Reshaping a minibinder against a HicB-like protein

The starting design was a 67-residue minibinder that laid its second and third helices against a HicB-like protein from Pasteurellaceae, covering a patch of strands, nearby loops and part of a helix. Every structure and binding effect described here was computed rather than measured.

Target sequence: MATKQQPNIIYIDHYPAIVSYVPELKMFRGKFLNTTGYCDFIADSVVGLYQEGKISLDEYLADCRENGIVAFEQEKQKTFTLRYDETLSELVTQQAKARGISINHLIIEAIEQHLAQRL

Starting design: DEEIMRKVRRAIARDFPDPDDQHMTETVAKVAIRKAKREGTSRAELEATIAENMRILKPRADRLARQ

Predicted complex (target, then binder):
Amino acid sequence: MATKQQPNIIYIDHYPAIVSYVPELKMFRGKFLNTTGYCDFIADSVVGLYQEGKISLDEYLADCRENGIVAFEQEKQKTFTLRYDETLSELVTQQAKARGISINHLIIEAIEQHLAQRL
Amino acid sequence: DEEIMRKVRRAIARDFPDPDDQHMTETVAKVAIRKAKREGTSRAELEATIAENMRILKPRADRLARQ
Repeated sequence: MATKQQPNIIYIDHYPAIVSYVPELKMFRGKFLNTTGYCDFIADSVVGLYQEGKISLDEYLADCRENGIVAFEQEKQKTFTLRYDETLSELVTQQAKARGISINHLIIEAIEQHLAQRL
Repeated sequence: DEEIMRKVRRAIARDFPDPDDQHMTETVAKVAIRKAKREGTSRAELEATIAENMRILKPRADRLARQ
């Protein structure tokens, strides 16, 4: 299955890190996503980013184990009550049923598609 | 080297109030140390590189703190 490419995200041992440019240093900074503490790395090449990222990740995970710290935040989900007309509700329900997915899944997909189109 | 990092952390605490800048600046120093060990760079040259990197990063940190 092809992975959707995010231009500023790389994966190290299956963990995502966001990469940004630091013009003052002419280097790139990677920062692992959803960590409870700081886990970042610095390099001036793609090879270097993967090397330094692996070192940083391994040290971070080891430190978390030694100190009894949960390395990653629990999935951050928001909930709210969505209110909409009965007609829209029926259409949403019919479409979710036709696709074999939940109403929640359908709504999330619609939001993601809308946001992706505006990029 | 623990001695170099103690000096670095002291300077970071003094000059970089934002936690994200503190961690980034510390990481830059750690990478420089790792590179110096790999390449056989002298201690004097390594310390100069670390000082220069911190000097370069301070104006960036000051601008971000004003936001």

Along binder helix 2, D20 formed salt bridges with target R29 and K31, H23 leaned on target Y38, and M24 lay against target R29. Further on, binder T27 hydrogen-bonded to target D40, while binder V31 and R34 met target E52. Helix 3 covered a target loop, with binder N53 and L57 against target L25, and binder I56, R60 and R63 around target E24.

Step 1 combined R34G, N53D, R60H and R63E, a set best thought of as a large downgrade to predicted binding. The three binder arginines had formed salt bridges with target E52 and E24, so removing them while adding acids probably suited this acidic surface poorly. The variant could not be placed reliably on the target, leaving its contacts unknown.

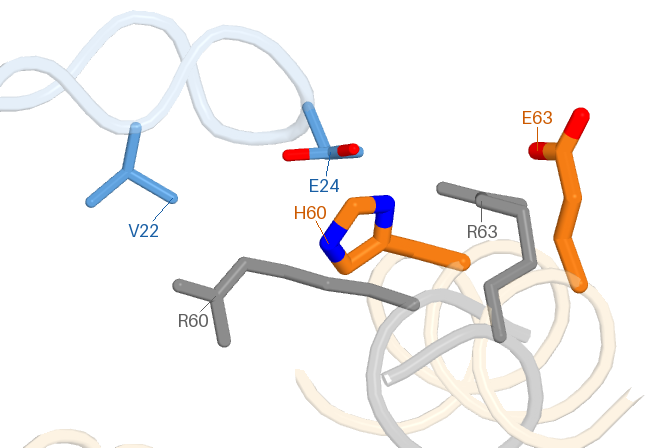
R60H and R63E near target V22 and E24, with old side chains in gray, new ones in orange and target residues in blue. Dashes in these pictures mark polar contacts in a single prediction; the text counts only contacts that most of the models share.

In step 2, the M24A variant was predicted to bind much less tightly than the starting design. Alanine still touched target R29, as methionine had. The smaller side chain may have buried less surface, but the contacts alone did not explain so large a drop.

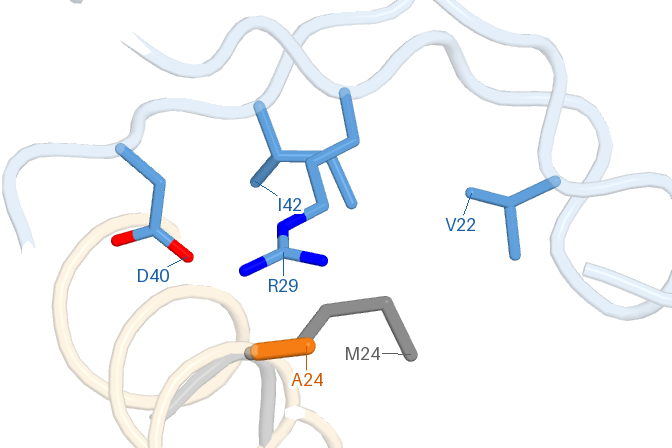
M24A beside target V22, R29, D40 and I42.

Step 3 applied D20E, H23R, M24E and I56T, yielding a much looser binder in the prediction. The new binder E24 paired with target R29, but E20 lost the aspartate's hold on target R29, K31 and Y38, and binder T27 came away from target D40 and F41. Those losses may have outweighed the gains, though no single change could be blamed.

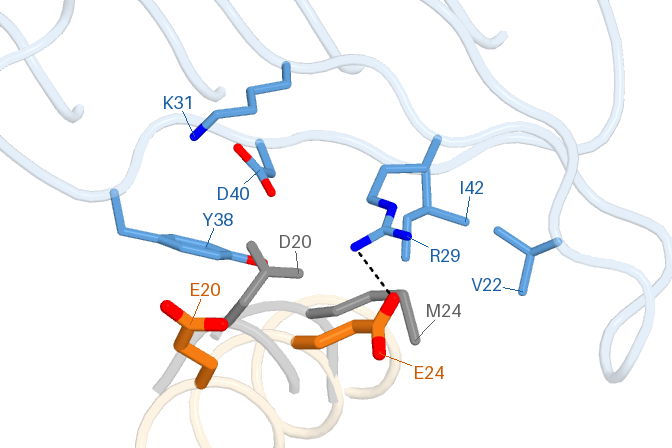
M24E and D20E with target R29, K31, Y38 and D40.

Step 4 brought D20E, H23M, V31K and R63H, which sharply weakened predicted affinity. Binder K31 gained a salt bridge to target E52, and binder E20 kept those to target R29 and K31. However, E20 no longer held target Y38, and binder H63 let go of target E24. An attractive new charge pair was apparently not enough to rescue the set.

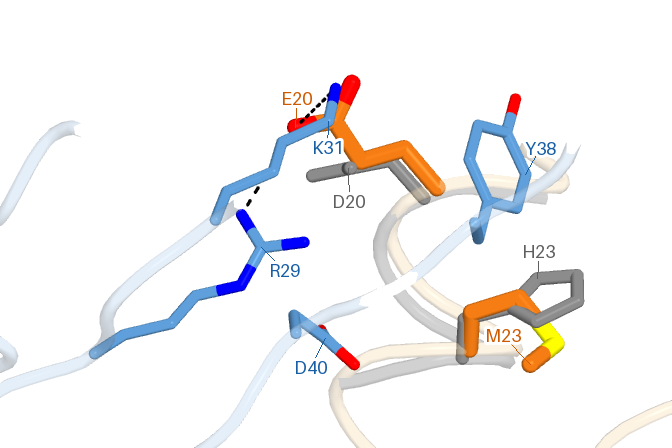
D20E and H23M with target R29, K31, Y38 and D40.

In step 5, H23W yielded a binder expected to grip less firmly than the starting design. Tryptophan spread beyond target Y38 onto R29, D40 and F41, but binder D20 lost its salt bridge to target K31, and binder T27 its hydrogen bond to target D40. The bulky ring seemed to gain contact at the expense of its polar neighbors.

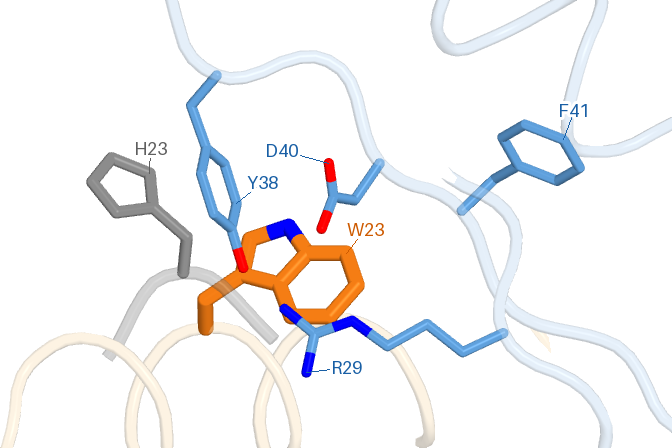
H23W with target R29, Y38, D40 and F41.

Step 6 tried V31H, best thought of as neutral for predicted binding. Valine had touched only target E52, whereas histidine also reached target M27 and I42 and hydrogen-bonded to the I42 backbone. The cost of taking a polar ring out of water may have canceled that benefit. The change was not kept.

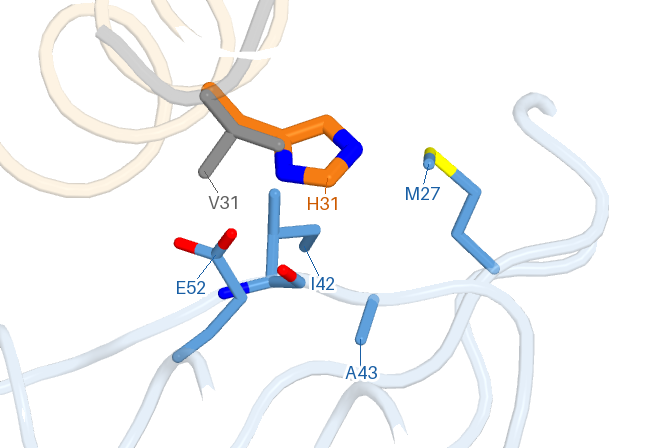
V31H with target M27, I42, A43 and E52.

The variant in step 7, M24E with R60H, was expected to bind far less tightly than the starting design. Binder E24 only grazed target R29. On helix 3, H60 lost the arginine's contact with target E24, and binder R63 lost its salt bridge there too. Leaving that target acid unpaired was a plausible cause, though the two changes were not separated.

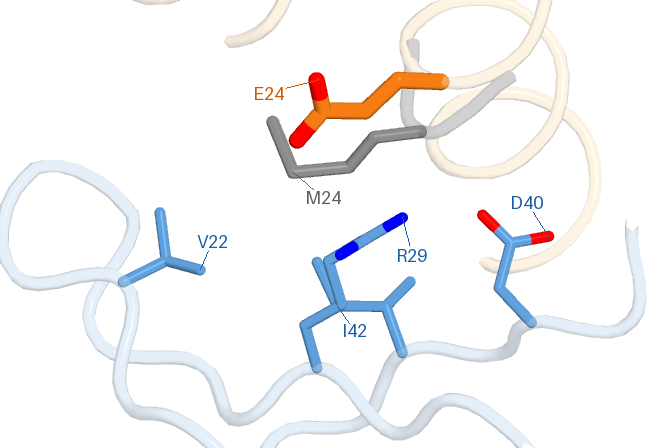
M24E near target V22, R29, D40 and I42.

H23Q, applied in step 8, yielded a tighter predicted binder. Glutamine kept histidine's contact with target Y38 and also reached target D40, forming a hydrogen bond. A slim, flexible amide apparently suited this polar spot better than either the histidine or the tryptophan ring. This became the best design so far, and Q23 was carried forward.

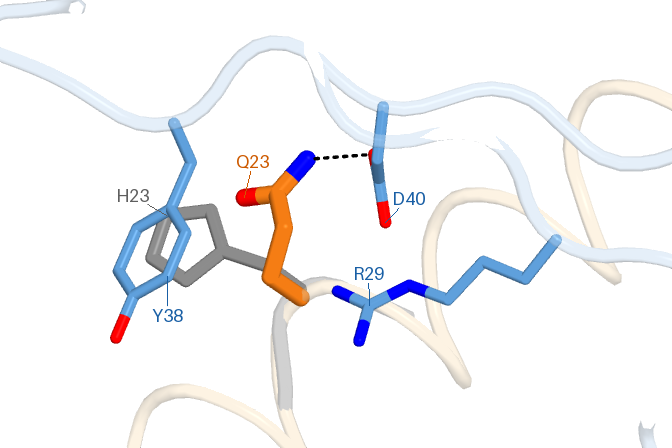
H23Q with target R29, Y38 and D40.

Step 9 introduced D20N, V31A, N53D and L57E, which greatly weakened computed affinity. Binder N20 made no lasting contact, A31 only brushed the target, and binder Q23 and T27 both lost their hydrogen bonds to target D40. The new acids on helix 3 sat against target L25, probably a poor match for that hydrophobic side chain.

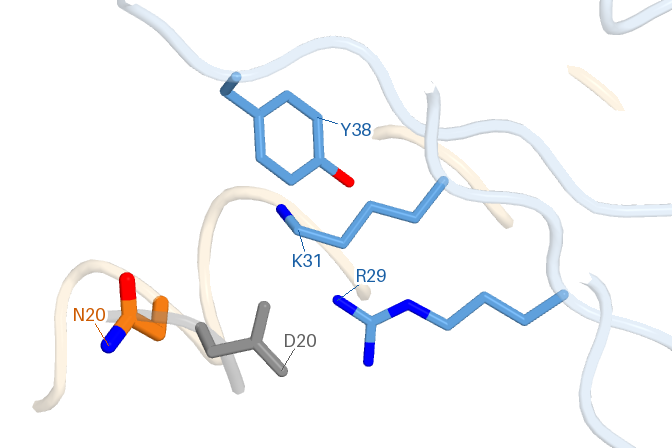
D20N with target R29, K31 and Y38.

In step 10, V28A and V31F yielded a binder predicted to grip more firmly than the best design so far. Alanine largely withdrew from target L25 and I42, while phenylalanine extended beyond target E52 to cover M27, I42, A43 and D44. Binder K35 and R38 also gained salt bridges to target D44 and E52, respectively. The nonpolar ring plausibly filled this patch well, perhaps with room made by alanine, but the credit belonged to the pair. Both were kept.

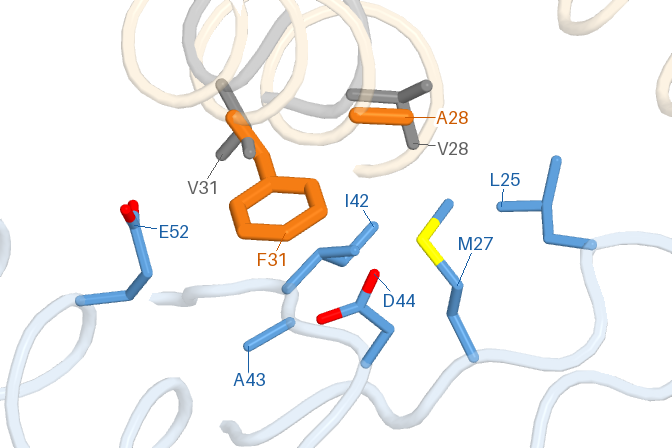
V31F and V28A with target L25, M27, I42, A43, D44 and E52.

Step 11 combined P17K, M24E, I33V and L64R, which amounted to an upgrade to predicted binding. Binder E24 rested on target R29 without methionine's contact with target V22, and binder R63 lost its salt bridge to target E24. The other three changed positions had no stable contact with the target before or after, so the contacts did not explain the gain. All four changes were carried forward.

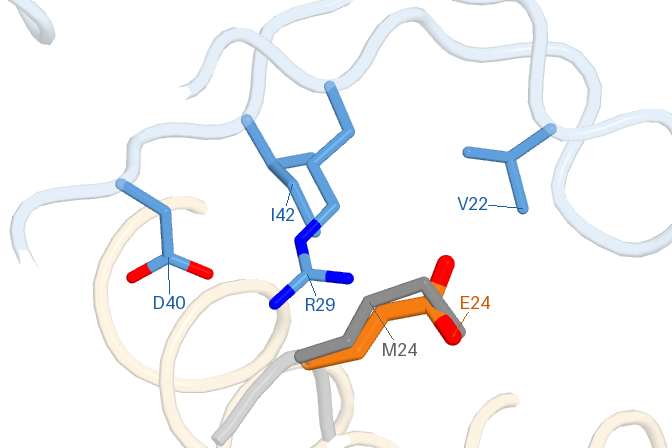
M24E with target V22, R29, D40 and I42.

The step 12 variant, carrying D20E, E24K, T27I and N53H, was predicted to bind much less tightly than the best design so far. Binder E20 lost target K31, I27 could not make threonine's hydrogen bond to target D40, and binder R60 left target E24. Binder K24 scarcely met target R29, whose positive charge may have repelled it.

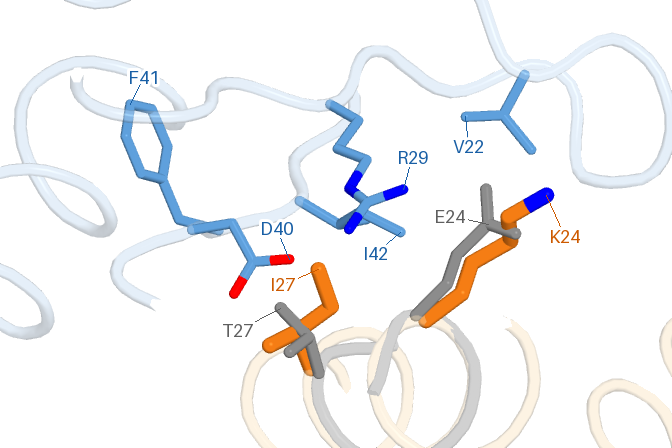
T27I and E24K with target V22, R29, D40, F41 and I42.

Applied alone in step 13, R34V yielded a looser binder in the model. Arginine had formed a salt bridge with target E52 and lain against target I55, whereas valine hardly reached E52. Both length and positive charge seemed useful for spanning the gap to the target helix.

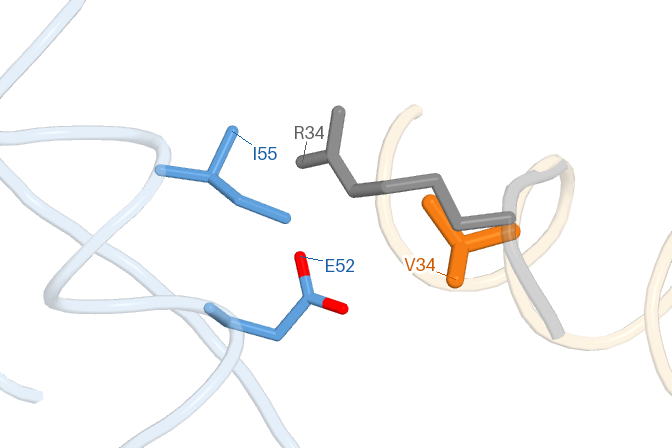
R34V with target E52 and I55.

Step 14 paired F31D with I56L and weakened predicted affinity. Binder L56 added contact with target L25, but D31 gave up the ring's broad packing and put a negative charge close to target E52. The aspartate was the likelier cause, although it was not tested alone.

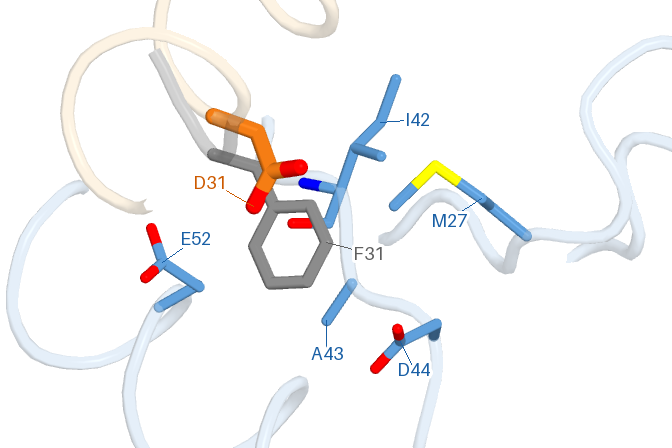
F31D with target M27, I42, A43, D44 and E52.

In step 15, D20E, Q23I, E24R and T27R yielded a binder expected to grip far less firmly than the best design so far. Binder I23 lost glutamine's hydrogen bond to target D40, and binder E20 brought a like charge near that same acid. Binder R27 did bond to the D40 backbone, but binder R24 lost touch with target R29, and binder R60 with target E24. The damage was probably spread over several sites.

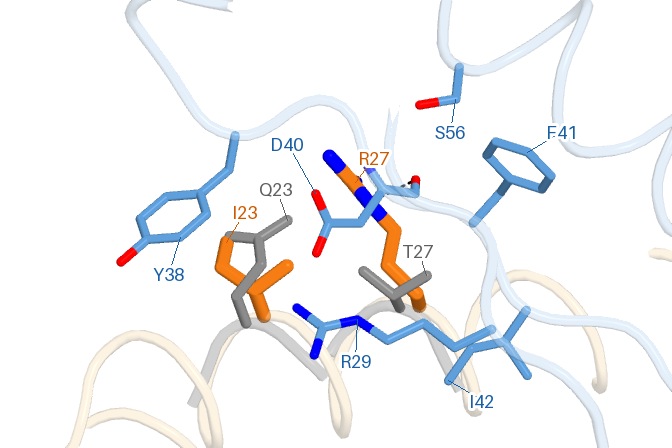
T27R and Q23I with target R29, Y38, D40, F41 and I42.

Step 16 made T27V, A28K, K35Q and N53S, together a downgrade to modeled binding. Valine kept threonine's packing but lacked its hydroxyl for bonding to target D40, and binder Q23 lost its bond there as well. Binder Q35 gave up the salt bridge to target D44, and S53 drew back from target L25. New packing by binder K28 on target L25 and M27 apparently did not compensate.

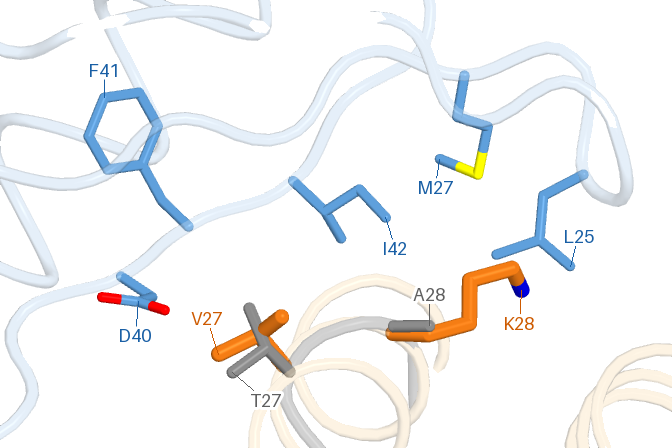
T27V and A28K with target L25, M27, D40, F41 and I42.

D20T, Q23Y, F31L and R60V, applied in step 17, yielded a much looser predicted binder. Binder T20 and Y23 both hydrogen-bonded to target Y38, but the salt bridges from binder positions 20 and 60 were gone, as was the bond from position 23 to target D40. Leucine also fell short of target A43 and D44, which phenylalanine had covered. Any of these losses could have contributed.

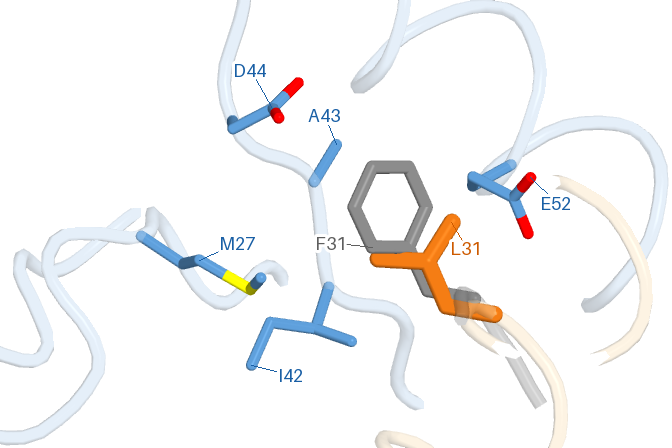
F31L with target M27, I42, A43, D44 and E52.

Step 18 tried D20N alone, which left predicted affinity about as it was. Asparagine traded the salt bridges for a hydrogen bond to target R29, while keeping the backbone hydrogen bond and packing with target Y38. This suggested that fit mattered more than charge here, and that D20N by itself did not account for step 9. The change was not kept.

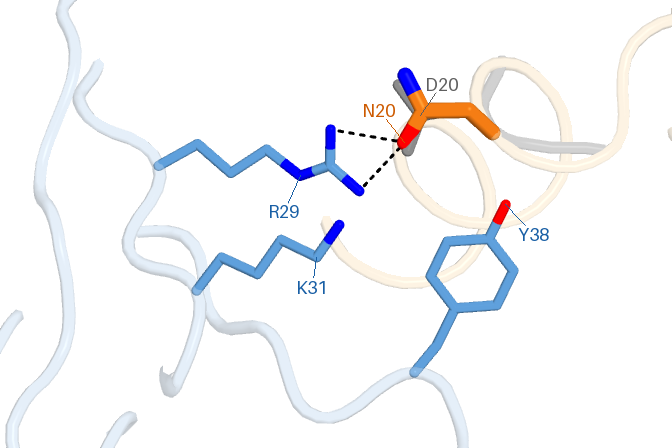
D20N beside target R29, K31 and Y38.

The best design overall came from step 11 and carried P17K, H23Q, M24E, V28A, V31F, I33V and L64R. It was predicted to bind far better than the start, with a confidently modeled interface.

Final design: DEEIMRKVRRAIARDFKDPDDQQETETAAKFAVRKAKREGTSRAELEATIAENMRILKPRADRRARQ

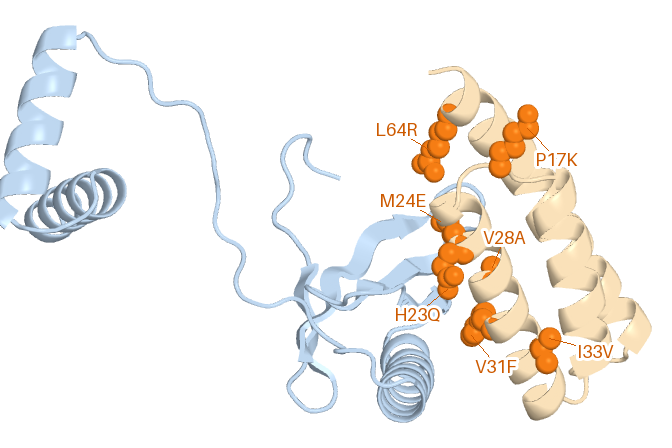
The whole final complex, with the target in pale blue, the binder in pale orange and side chains that differ from the start as orange spheres.

The predictions favored a binder whose helix 2 offered compact polar groups to target R29, Y38 and D40: aspartate or asparagine at position 20, glutamine at 23 and threonine at 27. Further along, they favored phenylalanine at 31 over target M27 and I42, together with alanine at 28, followed by arginine at 34 and lysine at 35 facing target E52 and D44. On helix 3, the best design kept N53, I56 and L57 against the target loop and R60 paired with target E24, while the R63 salt bridge appeared dispensable. Binder position 24 was less clear, with methionine much preferred to alanine and glutamate acceptable in one combination.

The predictions argued against tryptophan at binder position 23 and against shortening R34. With less certainty, because the changes came in groups, they also disfavored glutamate at 20, positive charge at 24, acids at 31 or against target L25, and replacements that gave up the hydrogen bonds to target D40 or the salt bridge from binder R60.